User: An exposed phenylalanine marks this site on human Neuralized-like protein 4 (NEURL4), and I have a 93-residue helical minibinder modelled against it.

Target: TLEFLENHGKNILLSNGNRTATRVASYNQGIVVINQPLVPQLLVQVRIDFLNRQWTSSLVLGVITCAPERLNFPASACALKRAAWLLRGRGVFHNGLKICEKFGPNLDTCPEGTILGLRLDSSGGLHLHVNGVDQGVAVPDVPQPCHALVDLYGQCEQVTIVNP

Starting binder: SDALRLFFEARRIIEEGGDPEEALKKAKEAFELFIKEGNLEFAAFTAVFIVDLLKKLGKDPEEIKKWIEIAIELAEKAGNKLLVRIARKLEKE

Predicted starting complex, target first:
């Protein structure tokens, strides 16, 4: 069963059998990681449940390729300097560096109810899904094993893991 | 939900340097709604936040103790071990 790991950002409260993550303070310290590595045929989906439009930026979505159970998380995912491939706004980032200016929709404008998905294809390509629609390959060859990561940043205050 | 919005409103009041009495009022309203919804985890967490507000406001120790006991009871009923630890730490302070 997919759950968020107990090791998470300091401002996160896990609930609903660890399938719901809520950032309960501030605007950051909201990193959560899915408990199982991505494998071909596994689609990890989260629904945006609660947003606060007071902030300009919203959640970050992506993968980490290091072991997540004892990792010390920085205040935000974009500060990860190793083993991270991230979707932020419309951009794709690797270890804090933008490697693609525009990919898929702008995550900063996704409304409450949006279901965001990640999966690996058979070649190790990382796909983004938005409301069930495959947006294509964001990252062509992600090292395995990797784990899906969500940073409940800024606007994004709650997400829930949903079954495909 | 209305409960979660009230909770975040109360927290934002404190984060923005607003009136703690107003934050306390909203937090208590959120608590009641969380109870009504059966959301014991957020009811317990809101009770912890209420304790923090009461301490900052210098409220009656008996009221503070009552809210600590509420937080512990709800966290235990929810089966959330982390919340139980958080609430019991308040009791030791």
């Amino acid at each position: 069963t997919l759950e968020f790991l107990e090791n998470h950002g300091k401002n996160i409260l896990l609930s609903n059998g660890n399938r719901t993550a809520t950032r309960v303070a501030s605007y950051n310290q909201g990193i959560v990681v899915i408990n199982q590595p991505l494998v071909p045929q596994l689609l990890v989906q989260v629904r945006i449940d609660f947003l606060n439009r007071q902030w300009t930026s919203s959640l970050v979505l992506g993968v980490i390729t290091c072991a997540p159970e004892r990792l010390n998380f920085p205040a935000s995912a974009c500060a990860l300097k190793r083993a991270a491939w991230l979707l932020r706004g419309r951009g794709v980032f690797h270890n804090g560096l933008k490697i693609c200016e525009k990919f898929g929709p702008n995550l900063d404008t996704c409304p409450e109810g949006t279901i965001l998905g990640l999966r690996l294809d058979s070649s190790g390509g990382l796909h983004l899904h938005v409301n069930g629609v495959d947006q294509g390959v964001a990252v062509p060859d992600v090292p395995q094993p990797c784990h899906a990561l969500v940073d409940l940043y800024g606007q994004c205050e709650q997400v829930t893991i949903v079954n495909p | 939900s209305d409960a979660l919005r009230l909770f975040f409103e109360a927290r934002r009041i404190i984060e923005e340097g607003g009136d703690p009495e107003e934050a306390l009022k909203k937090a208590k309203e959120a608590f009641e709604l969380f109870i009504k919804e059966g959301n014991l985890e957020f009811a317990a967490f809101t009770a912890v936040f209420i304790v923090d507000l009461l301490k900052k406001l210098g409220k009656d120790p008996e009221e503070i103790k009552k809210w600590i006991e509420i937080a512990i009871e709800l966290a235990e009923k929810a089966g959330n071990k982390l919340l139980v630890r958080i609430a019991r730490k308040l009791e030791k302070e």

How do they meet?

Reply: On binder helix 1, L4, R5 and F8 lie against target F50, while R11 and R12 form salt bridges with target E157. Binder F42 and F45 on helix 3 cover target L13 and V24, and binder L83 on helix 5 also reaches that leucine. All structures and outcomes here come from computational predictions of the interface, not from measurements.

User: Binder E41 touches target S15 and hydrogen-bonds to the backbone of target N16; its helix 3 neighbours F49 and D52 make no steady contact. Would you expect E41->T + F49->V + D52->E to help engagement?

Reply: No, it is predicted to hinder engagement, and the mutant has no reliable pose. Threonine may be too short to replace glutamate, but its effect is not isolated.

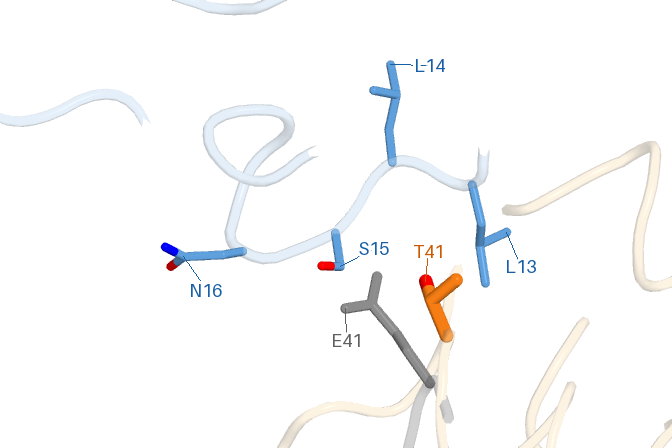
E41->T beside target L13, L14, S15 and N16, with the old side chain gray, the new orange and target residues blue. Here and below, any dashes link polar atoms that lie close in one sampled model; some don't hold up in repeat predictions, and the text doesn't count them.

User: Binder F45 covers target L13 and V24. What does F45->W + F49->V + D52->E do to affinity?

Reply: It lowers predicted affinity, again leaving the placement uncertain. Tryptophan might crowd this patch, though the shared substitutions could also be responsible.

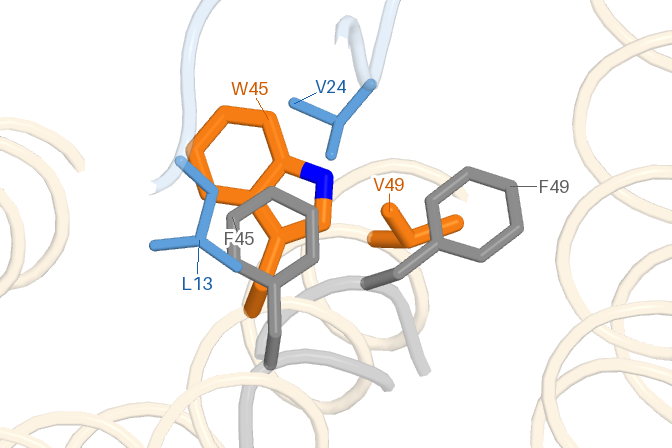
F45->W and F49->V with target L13 and V24.

User: Binder E15, on helix 1, hydrogen-bonds to the backbone of target S26. Would E15->Y + F49->V + D52->E bind less well than the start?

Reply: No, it is predicted to bind slightly better and becomes the parent sequence. The pose shifts: Y15 touches target F50 and hydrogen-bonds to target N52 and E157, perhaps offsetting binder R5's lost salt bridge to target E112. V49 and E52 are tolerated here, casting suspicion on the earlier T41 and W45.

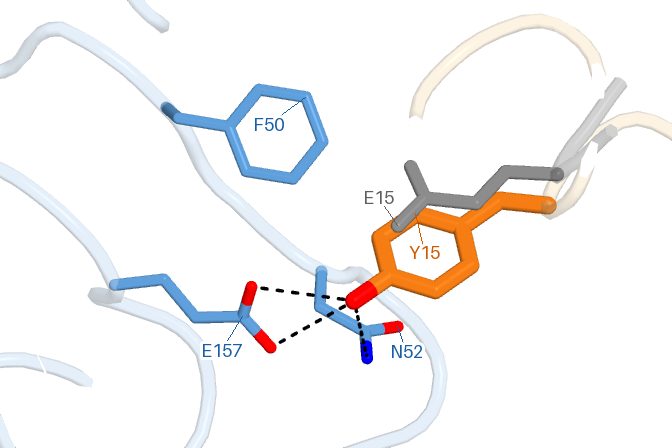
E15->Y near target F50, N52 and E157, with the old binder overlaid on the new pose.

User: With Y15 so placed, binder F45 touches only target V24. Could Y15->E + F45->Y cost some grip?

Reply: No, the modelled grip tightens, and both substitutions are kept. In another shifted pose, E15 regains the target S26 backbone and Y45 spans target L13 and V24. Binder R11 trades its salt bridge for a hydrogen bond to target V24's backbone. Fuller hydrophobic coverage may contribute.

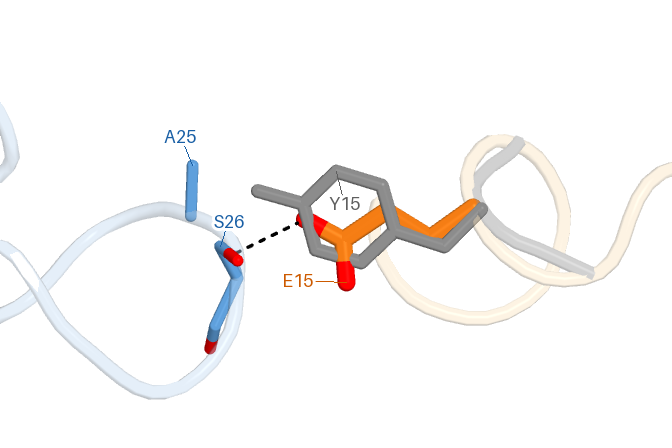
Y15->E near target A25 and S26, with the old binder overlaid on the new pose.

User: Binder R5 now lacks a steady partner, while Y45 spans that leucine and valine. Describe the change in predicted affinity from R5->Y + Y45->F.

Reply: Predicted affinity falls sharply, and no dependable pose emerges. The old contacts do not explain so large a loss.

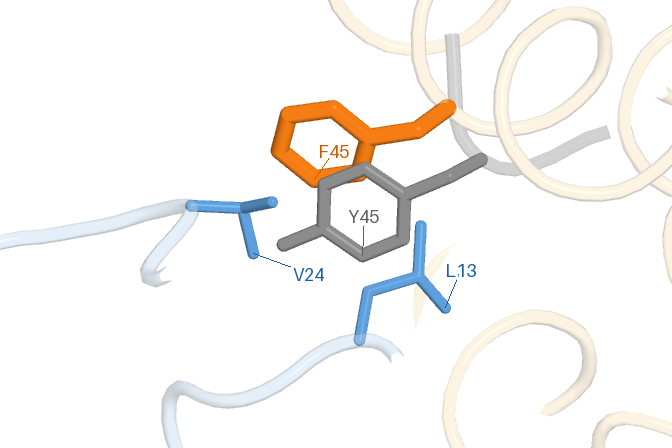
Y45->F with target L13 and V24.

User: Binder L4 rests on target F50; R85, on helix 5, has no lasting contact. Would L4->F + R85->E bind better or worse than the parent sequence?

Reply: Far better, by prediction, so it becomes the parent sequence. F4 stays on target F50. Binder R11 moves its hydrogen bond to target R23's backbone, despite their like charges, and binder E15 loses its backbone bond. Packing two aromatic rings together plausibly helps, but the charge reversal may matter too.

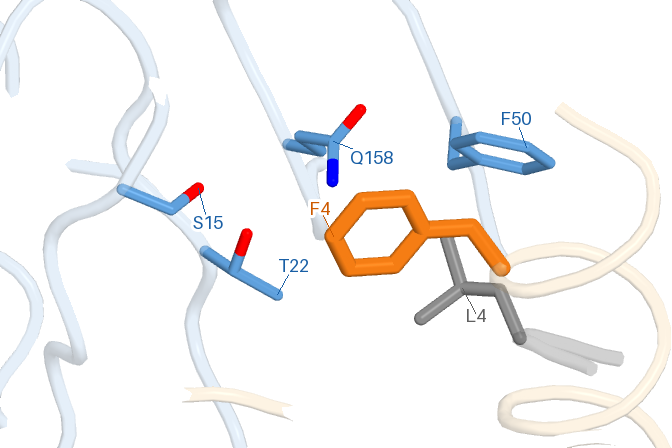
L4->F with target S15, T22, F50 and Q158.

User: Binder F4 meets target F50; F8 meets target T22, F50 and E157; F42 meets target L13, S15, T22 and V24. Would you expect F4->Y + F8->Y + F42->Y to help engagement?

Reply: No, predicted engagement is far poorer, with no trustworthy pose. Burying hydroxyls without hydrogen-bond partners could be costly, though no single position can be blamed.

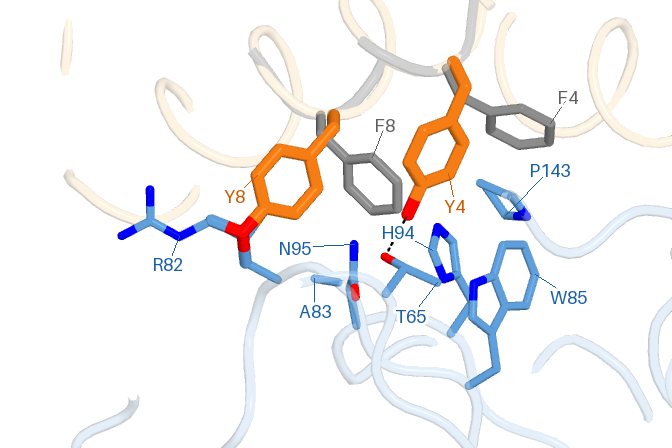
F8->Y and F4->Y with target T65, R82, W85 and H94, the old binder overlaid on the new pose.

User: Binder R5 now touches target F50, and Y45 covers target L13 and V24; L82 and I86 on helix 5 lack steady contacts. What does R5->Y + Y45->F + L82->W + I86->L do to affinity?

Reply: It raises predicted affinity, and all four carry forward. Y5 grazes target F50, F45 keeps both partners, and W82 reaches target L13. That added packing may help. The first two substitutions fared badly earlier, so their effect seems to depend on the surrounding sequence.

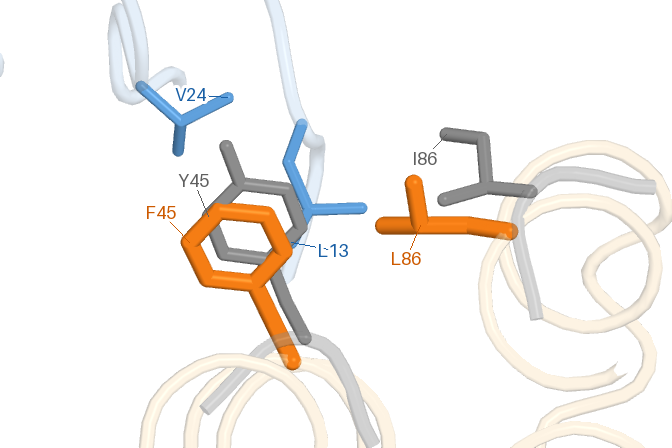
Y45->F and I86->L with target L13 and V24.

User: Binder Y5 grazes target F50, and K81 on helix 5 has no regular partner. Would Y5->R + K81->R bind less well than the parent sequence?

Reply: No, about as well in the prediction, so the parent sequence stays. R5 also just brushes the ring and R81 finds no partner, which may explain the tie. Binder E41 loses target S15 without evident cost.

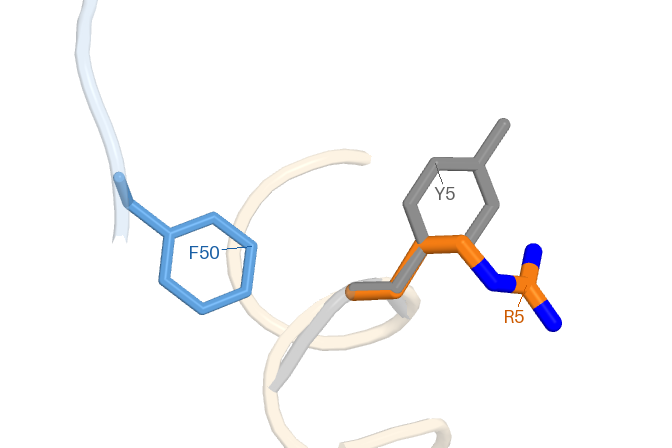
Y5->R beside target F50.

User: Binder E41 lies against target L13 and S15, with Y5 at the edge of target F50. Could Y5->R + E41->N loosen the grip?

Reply: No, the computed grip stays as before, and neither is kept. R5 remains marginal. N41 touches target L13 and hydrogen-bonds to target L14's backbone, suggesting a neutral polar residue can serve here.

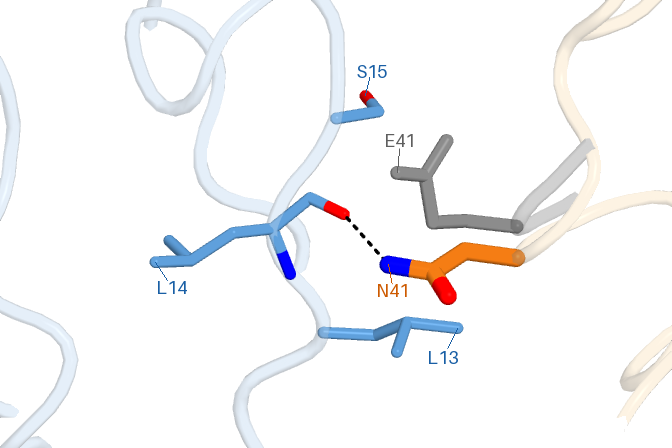
E41->N with target L13, L14 and S15.

User: Binder V48 and V49, on helix 3, make no consistent target contact. How does predicted affinity change with V48->I + V49->M?

Reply: Predicted affinity holds steady, leaving the parent sequence unchanged. Neither larger side chain engages the target, probably explaining why.

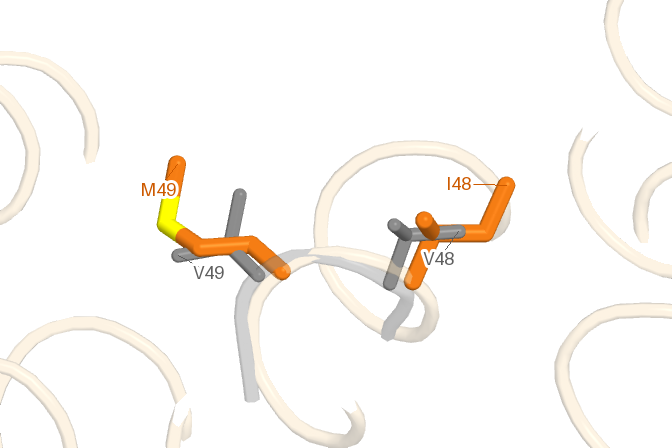
V48->I and V49->M, with no target residue close enough to draw.

User: Binder E16, on helix 1, likewise lacks a partner. Would E16->R + V48->I + V49->M bind better or worse?

Reply: Slightly better, as modelled, making this the parent sequence. None of the three gains a steady contact, and binder E15 approaches the like-charged target E157. Comparison with the previous mutant points to R16, perhaps through longer-range electrostatics.

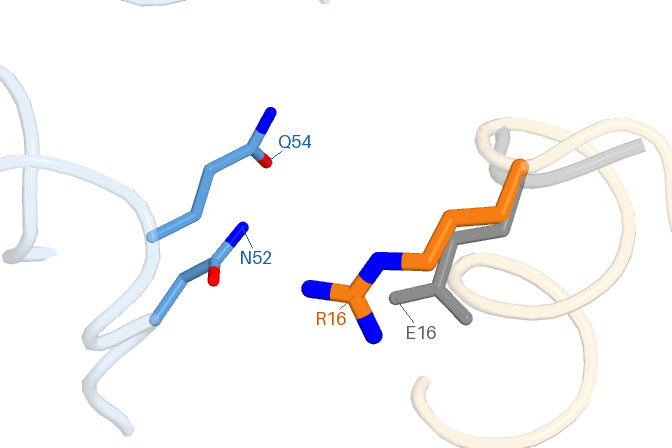
E16->R with target N52 and Q54.

User: Binder Y5 skims target F50, while I48 and K81 have no stable contacts. Would you expect Y5->R + I48->V + K81->R to help engagement?

Reply: No, predicted engagement seems unaffected, and the mutant is set aside. R5 settles against target F50 while binder W82 leaves target L13, changes that may cancel.

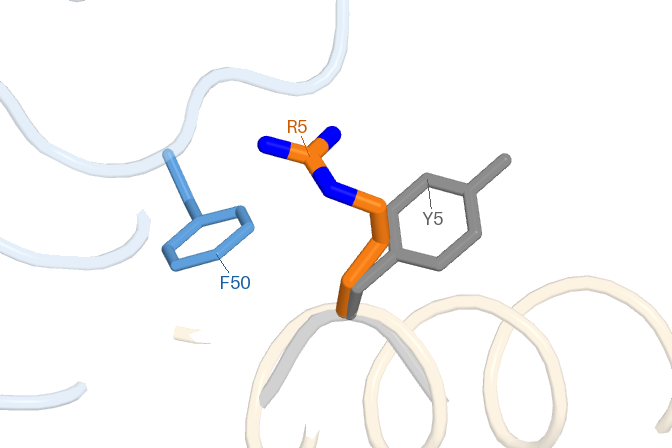
Y5->R beside target F50.

User: Binder R12 forms a salt bridge with target E157, F45 covers target L13 and V24, and L83 touches target L13. What does R12->Y + F45->Y + L83->K do to affinity?

Reply: It lowers predicted affinity greatly, leaving no convincing pose. Earlier parent sequences accommodated Y45, so the likelier causes are removing the salt bridge or placing a charge against leucine.

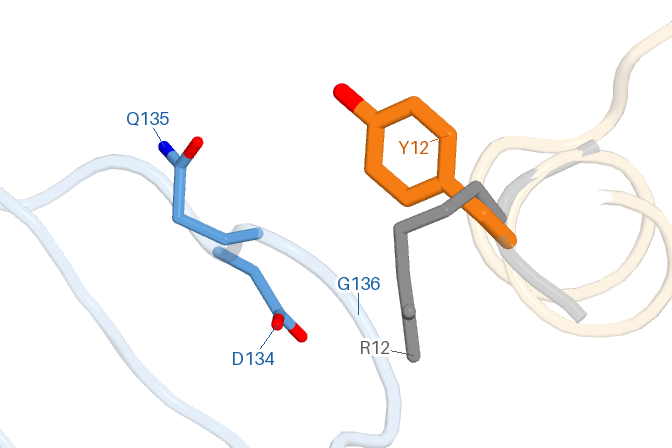
R12->Y with target D134, Q135 and G136, the old binder overlaid on the new pose.

User: Given binder Y5's faint contact with target F50, would Y5->R alone bind less well?

Reply: No, it is expected to bind about as well, and Y5 stays. Arginine's contact is equally faint, suggesting this position is peripheral in the current design.

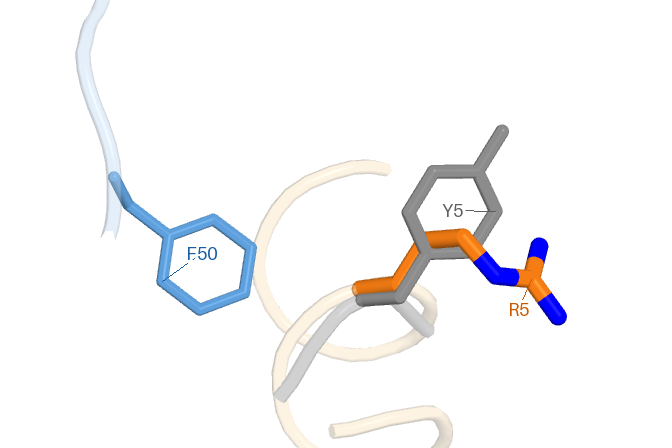
Y5->R beside target F50.

User: Binder E41 still rests on target L13 and S15. Could E41->W cost some grip?

Reply: Yes, the predicted grip loosens severely, and the binder cannot be placed reliably. Since glutamate and asparagine both fit, a bulky, largely nonpolar ring probably suits this polar edge poorly.

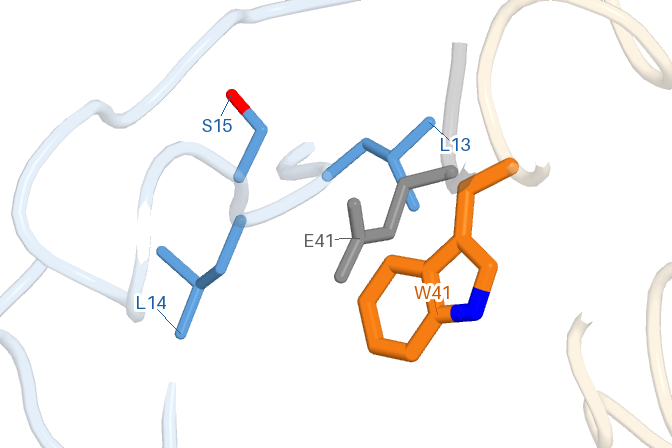
E41->W with target L13, L14 and S15.

User: Binder Y5 brushes target F50; A27, on helix 2, and I48 lack steady contacts. Describe the change in predicted affinity from Y5->R + A27->M + I48->V.

Reply: Predicted affinity holds steady, and the parent sequence stands. R5 remains marginal and the other two find no partners, consistent with little effect, although binder F8 picks up target T22.

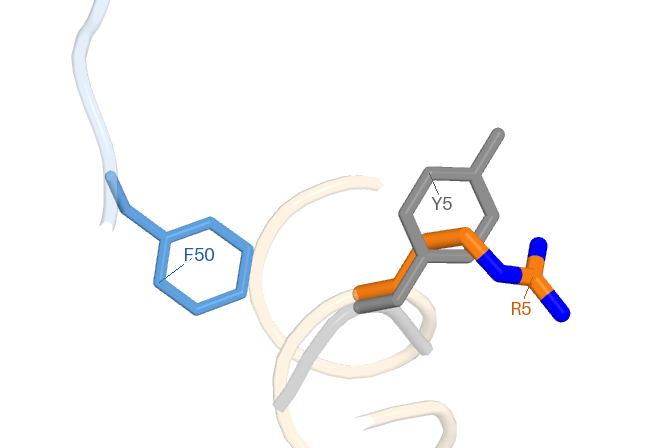
Y5->R beside target F50.

User: Which design is best overall, and what does this target want?

Reply: The mutant that added E16->R + V48->I + V49->M is best, with a confidently modelled interface and far better predicted binding than the start. Altogether it carries L4->F + R5->Y + E16->R + V48->I + F49->M + D52->E + L82->W + R85->E + I86->L.

Final binder: SDAFYLFFEARRIIERGGDPEEALKKAKEAFELFIKEGNLEFAAFTAIMIVELLKKLGKDPEEIKKWIEIAIELAEKAGNKWLVELARKLEKE

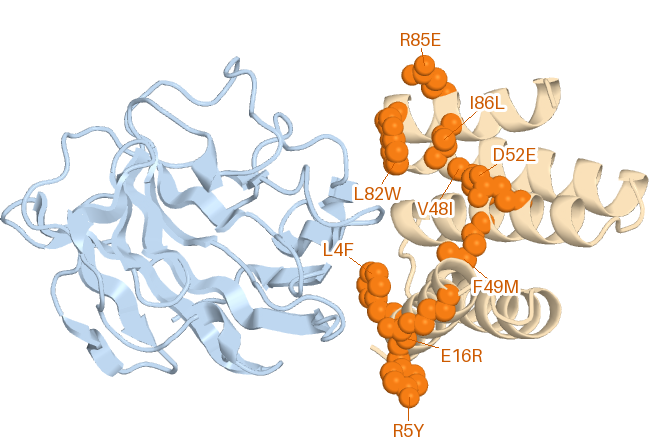
The final complex, with the target pale blue, the binder pale orange and side chains differing from the start as orange spheres.

The predictions favor covering two hydrophobic patches: binder F4 and F8 against target F50, and binder F42 and F45 across target L13 and V24, with binder W82 and L83 also closing around that leucine. At the edges, they favor retaining binder R12 opposite target E157 and a polar glutamate or asparagine at binder position 41. Positions 5, 27, 48, 49 and 81 tolerate the alternatives tried in the later designs.

They disfavor tryptophan at binder position 41 most directly. With less certainty, because these substitutions came in groups, they also discourage T41, W45, tyrosines at 4, 8 and 42 together, and replacing R12 with tyrosine while putting lysine at 83.